Scientist: The target is the archaeal 50S ribosomal protein L14e, with this sequence: MFKPGLICRKTAGQEKGRVCIVLDVKDNLATIDGYVRKRKCNIGHLEPLASVELPNGASHEDILVLLEASGFKNGGIDKKKKAMKERWKKKSKAR

The starting nanobody, numbered sequentially along its chain, is: EVQLVESGGGLVQAGGSLRLSCVASGITIESNVLAWYRQPPGNERDWVATIYGEILAYADSVKGRFTVSRDNAKNTLYLQMNSLEPEDTATYYCWDYYNDIWGQGTLVTVSS

Modelled complex:
């Protein structure tokens, strides 16, 4: 059942195959974010994969970190992924 | 230097419970991204659960049976495993995402 906190894969459109998290559901539309542009998406175009307890106000960057740490890969943005990981390594050491 | 040390594994009968611990040094677990993975005998390492601040994620296979938590004062990550099944038999690893550091693992064997 589609509800906030569901990790899904897009099954249609230009971002087909990319993993995202459902942030909210109203009627047949889910607000999604992740390896996709933050937007509303028809739930019929989403395949559930896992679940997450996500607090309100989680940023796009928090969502990307969560997806990568949980073994979900971005099939289309490897260069950005490497750059973000290098920035996160520096951030972790500084703390 | 960053180190993760898992403990709490052992032999348990199906339906039983275990709590695994991962004691961290060289990092503060509160500000890090940590995960539990497991490697069943003869198989690939599988994701189990992730904790990132207040964000908690679980693989479907363990949802409702396993709970990840941490004790910031002890710098320790926990995995509470309930309703254990023989398919849960694996070496369980704690992983620090940012530093890409794994612990040595702790073996969990669930007998039927």

Colleague: Every structure and change in binding here is a computational prediction rather than an observation.

Scientist: What does T50R/Y52I do in the binder's CDR2?

Colleague: It scores far below the starting design. In the parent, T50 touches the target's L66 and hydrogen-bonds to S70, while Y52 lies against D62 and V65 and hydrogen-bonds to D62. The variant has no reliable pose. Arginine may be too long for its space against this target helix, and isoleucine may cover it poorly, but the two swaps can't be separated.

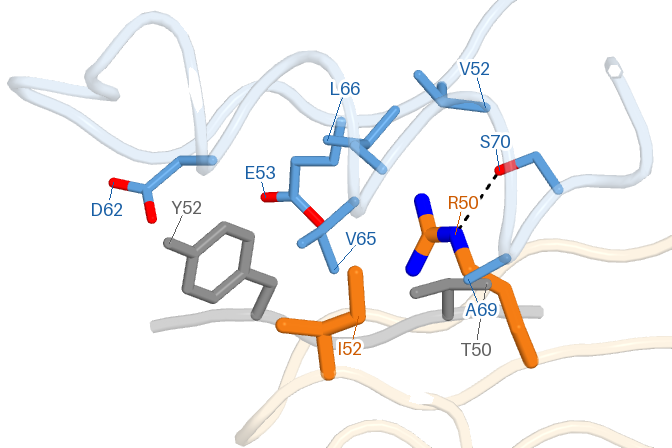
T50R/Y52I near target D62, V65, L66 and S70, with old side chains gray, new ones orange and target residues blue. These views use one predicted model apiece and draw its polar contacts as dashes; the discussion ignores those that don't recur across predictions.

Scientist: And Y52F/Y58S, also in CDR2?

Colleague: That pair ranks about level with the parent, which stays. F52 gives up the hydrogen bond but still rests on the target's D62 and V65, suggesting the ring matters more than its hydroxyl. S58 keeps the backbone hydrogen bond to target S51, which needs no particular side chain. The binder's E54 also picks up a contact with target P55.

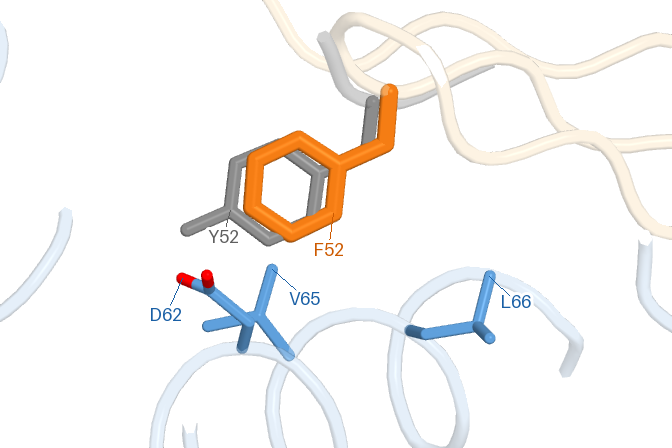
Y52F with target D62, V65 and L66.

Scientist: What about Y98F in CDR3?

Colleague: The score is essentially unchanged. Tyrosine touches W88 and S92 near the target's C terminus, whereas phenylalanine touches M84, K85 and W88. The hydroxyl appears dispensable, and the new partners bring no advantage.

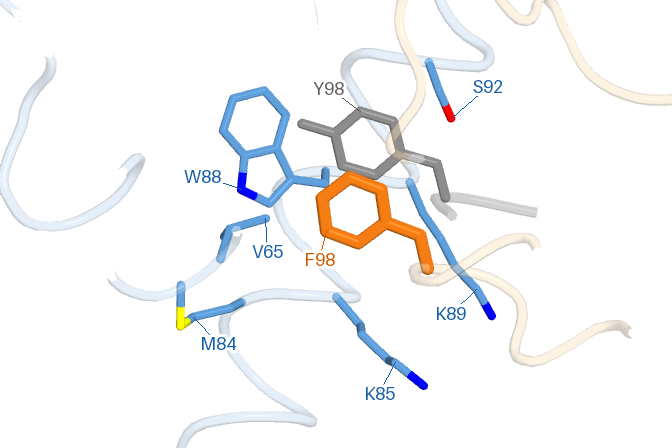
Y98F with target M84, K85, W88 and S92.

Scientist: How does N32P/L56P fare?

Colleague: It is expected to hurt. N32 in CDR1 only grazes the target's S92, but L56 in CDR2 leans on target E53 and hydrogen-bonds to it backbone to backbone. With both prolines, no dependable pose emerges. Proline lacks an amide hydrogen and restricts the backbone, so it could disrupt that pairing, though P32 may also distort its own loop.

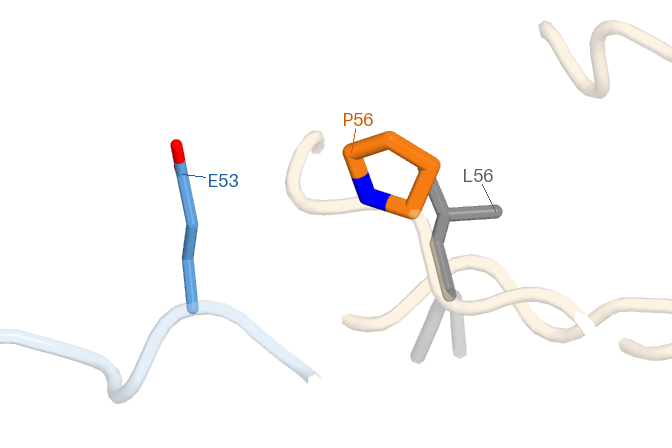
L56P beside target E53.

Scientist: Take Y52K/A57Q next.

Colleague: By the score, it is inferior to the parent. K52 forms a salt bridge with the target's D62 but loses the ring's packing on D62 and V65. Q57 keeps alanine's contact with target V52 and adds a hydrogen bond to the E53 backbone. Despite some gains elsewhere, binder T50 lets go of target L66 and S70, and binder I55 of target L54. The new polar bonds apparently don't make up for a poorer fit.

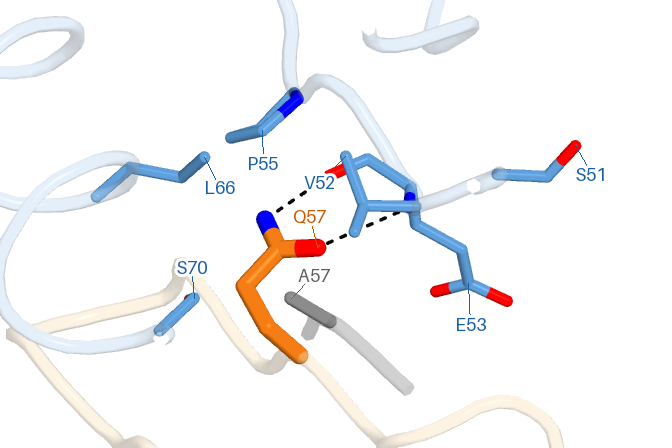
A57Q with target V52, E53, L66 and S70.

Scientist: What happens with Y97N alone?

Colleague: The variant ranks lower. Y97 in CDR3 spreads across V65, E68 and A69 on the target helix and hydrogen-bonds to E68. With asparagine, the placement of the binder becomes uncertain. This single swap suggests that a small polar group can't replace the broad ring.

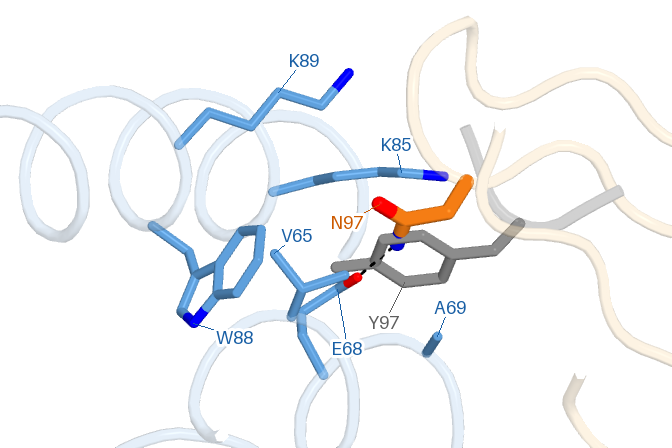
Y97N with target V65, E68 and A69.

Scientist: And Y98V?

Colleague: It is expected neither to help nor to hurt. Valine still touches the target's W88, with K89 replacing S92 as its other partner. Unlike its neighbor, binder position 98 seems not to need an aromatic ring.

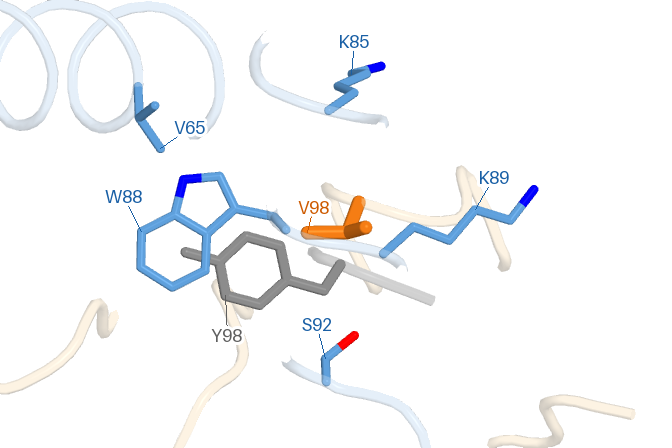
Y98V with target W88, K89 and S92.

Scientist: What comes of I29V/Y98E?

Colleague: This one scores above the parent and takes its place. CDR1 position 29 has no lasting target contact before or after, and E98 loses tyrosine's contacts with the target's W88 and S92. In CDR2, binder E54 now touches target P55, and binder A57 reaches target L66. The effect may be indirect, since the swapped residues' own contacts don't explain it, and neither swap can be credited alone.

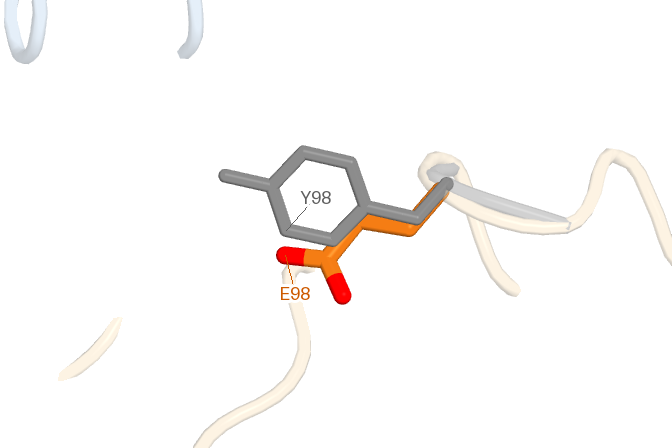
Y98E, with the old binder laid onto the new pose and no target residue near enough to draw.

Scientist: On that parent, what does A57L do?

Colleague: It ranks lower. Leucine touches the same target residues as alanine, V52 and L66, but the binder shifts. A few contacts form, while binder W47, T50 and E54 lose their packing on target A50, L66 and P55, respectively. Alanine probably suits a tight space between the target's strand and helix, which would also fit the result with glutamine.

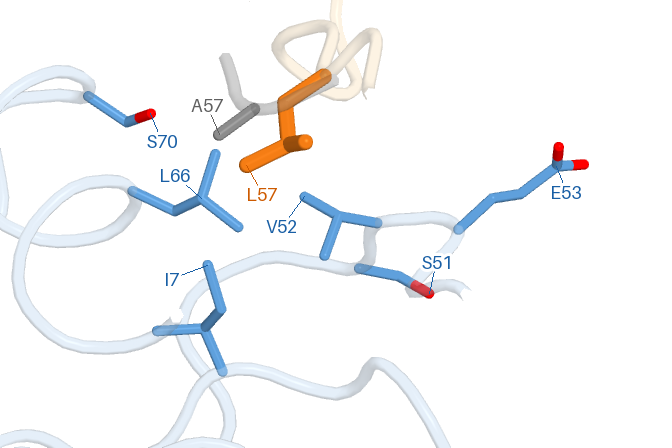
A57L with target V52 and L66.

Scientist: How about Y97R/D100Q in CDR3?

Colleague: That combination is far inferior by the score. R97 makes a salt bridge with the target's E68 and still touches V65, but no longer covers A69. Q100 hydrogen-bonds to E68, where aspartate had no stable contact. The pose moves, and CDR2 loses packing on target L54, P55 and L66. Pairing with E68 seems a poor substitute for the ring's fit, although either swap could contribute.

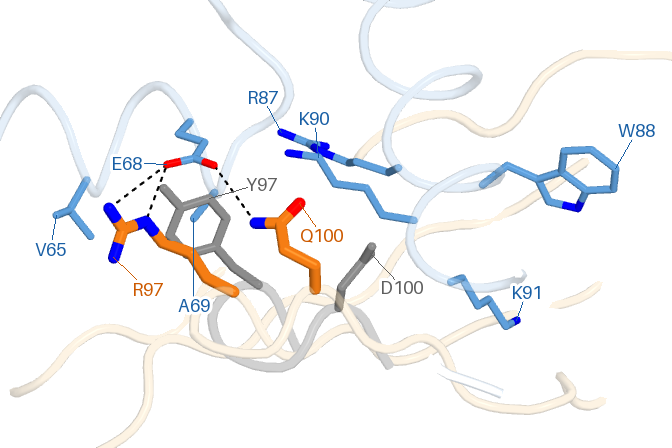
Y97R/D100Q with target V65, E68 and A69.

Scientist: What is the result for L56K?

Colleague: It is expected to help, and it becomes the parent. Like leucine, lysine rests against the target's E53 and keeps the backbone hydrogen bond. The pose shifts, and the binder's framework K63 loses a hydrogen bond to target S51. A positive charge beside E53 is plausibly favorable, but no salt bridge appears, so the contacts leave the reason open.

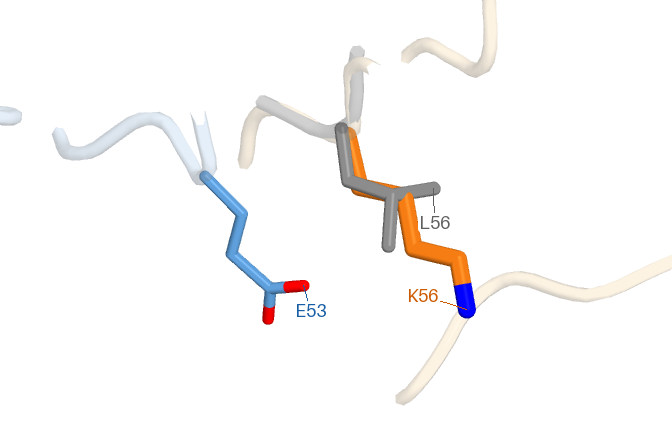
L56K beside target E53, with the old binder laid onto the new pose.

Scientist: And T50S/A59M in CDR2?

Colleague: The two designs score about the same, so the parent is kept. Serine preserves the hydrogen bond to the target's S70 but loses the contact with L66. Methionine, like alanine, only brushes target A50, and the binder's framework Y37 loses a hydrogen bond to the backbone of target G71. A small hydroxyl-bearing residue seems sufficient at binder position 50.

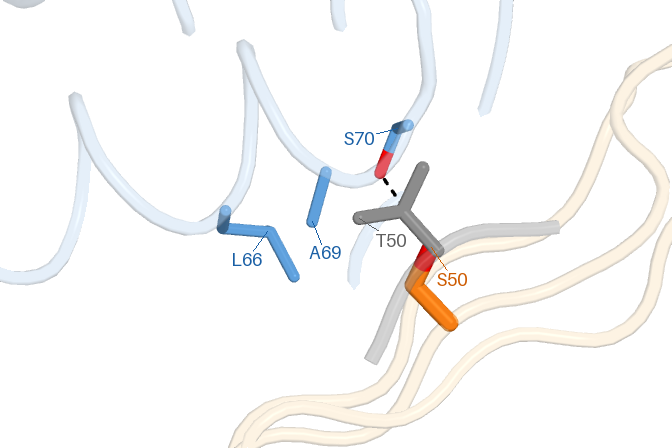
T50S with target L66, A69 and S70.

Scientist: Where does Y52N/Y97L land?

Colleague: It ranks far lower. Both tyrosines lie on the target helix in the parent, one over D62 and V65 and the other over V65, E68 and A69. Without them, there is no trustworthy pose. Their shares of the loss are unknown, but it fits the idea that this surface favors broad rings.

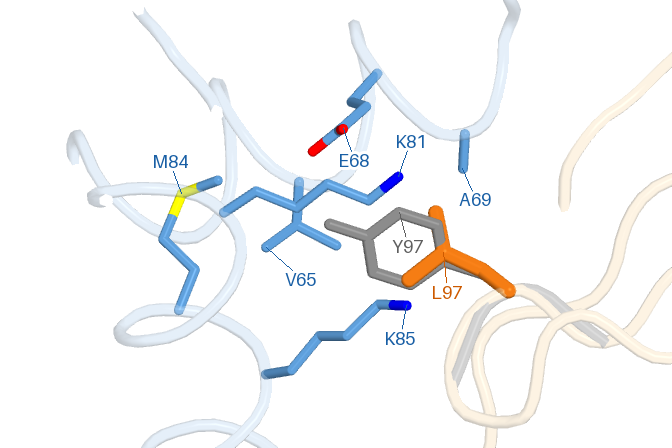
Y97L near target V65, E68 and A69, with the variant laid onto the earlier design's pose.

Scientist: What about T28R in CDR1?

Colleague: It makes no real difference to the score. Neither threonine nor arginine stays in contact with the target, so the added charge presumably has no partner.

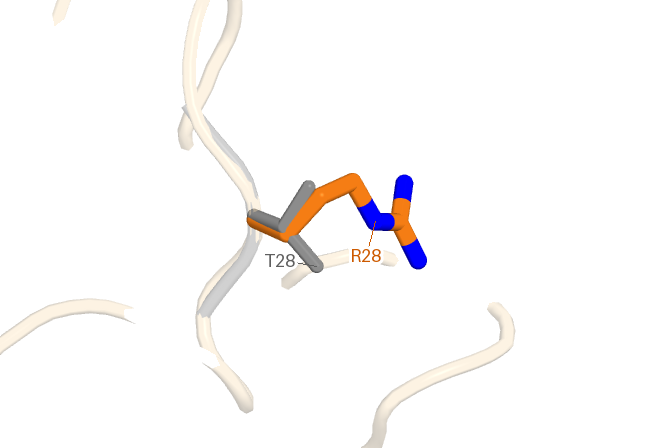
T28R, with the old binder laid onto the new pose and no target residue close enough to show.

Scientist: And E98F?

Colleague: It ranks alongside the parent, so E98 stays. Phenylalanine reaches the target's W88 and K89, where glutamate has no persistent contact, yet gains nothing. That suggests the target's C-terminal stretch contributes little here, and cautions against crediting glutamate for the I29V/Y98E result.

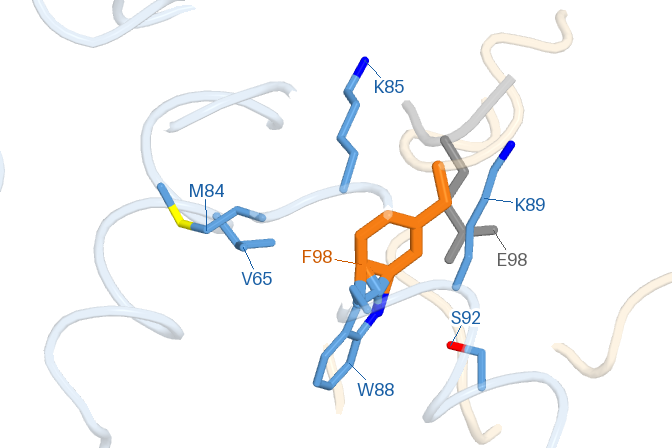
E98F with target W88 and K89.

Scientist: How does A35N/K56F compare?

Colleague: It scores far below the parent. N35 in CDR1 only skims the target's A69, as alanine does. F56 loses the backbone hydrogen bond and packing with target E53, keeping just a faint touch on E53 and P55. The binder moves, and its T50 and K63 lose their hydrogen bond to target S70 and packing on S51, respectively. Disrupted backbone pairing is a likely cause, but either swap might trigger it.

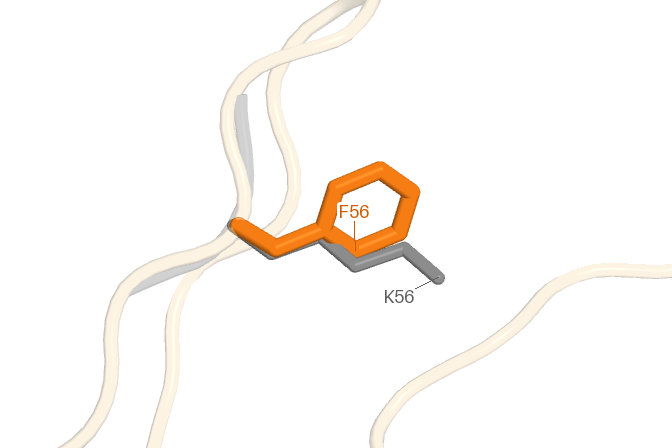
K56F, with the old binder laid onto the new pose and no target residue within drawing range.

Scientist: What does N32G/I55M do?

Colleague: It is superior by the score, and both swaps are carried forward. CDR1 position 32 makes no consistent target contact either way. M55 in CDR2 keeps isoleucine's contacts with the target's L54, P55 and L66 and extends to D62. The longer, flexible side chain may fill this largely nonpolar patch better, though glycine could also contribute through the shape of its loop.

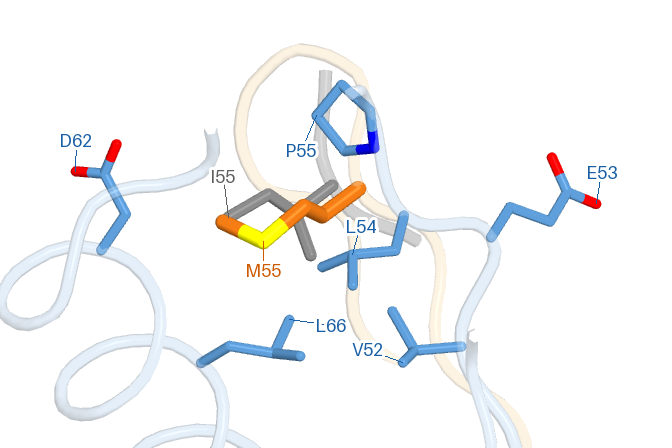
I55M with target L54, P55, D62 and L66.

Scientist: Which design is best overall?

Colleague: That last variant, carrying I29V/N32G/I55M/L56K/Y98E. It ranks far higher than the start and has a confidently predicted interface. Its sequence is: EVQLVESGGGLVQAGGSLRLSCVASGITVESGVLAWYRQPPGNERDWVATIYGEMKAYADSVKGRFTVSRDNAKNTLYLQMNSLEPEDTATYYCWDYENDIWGQGTLVTVSS

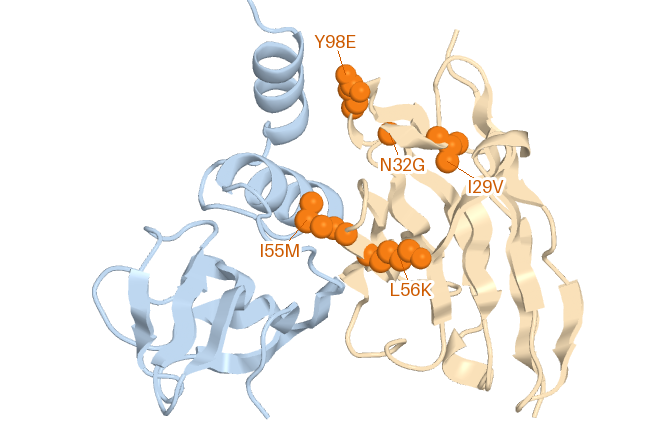
The whole final complex, with the target pale blue, the binder pale orange and side chains that differ from the start as orange spheres.

Scientist: So what does this target want from a binder?

Colleague: The predictions favor covering the target helix from D62 to S70 while pairing with the strand at S51 and E53. On the helix, that means an aromatic ring at binder position 52, tyrosine at 97, and threonine or serine at 50 to hydrogen-bond with target S70. The binder's V33, Y37, W47 and W95 complete that surface, though none is varied here.

Along the strand, binder positions 56 and 58 supply backbone hydrogen bonds, with lysine preferred to leucine at 56. Alanine is favored at 57, and a nonpolar side chain at 55, methionine in the best design, sits against target L54, P55 and L66. Binder positions 28 and 98 appear tolerant.

The predictions argue against bulk at 57 and against trading either ring for a salt bridge or a smaller side chain. Arginine at 50 and proline or phenylalanine at 56 also look risky, though each appears only alongside another swap.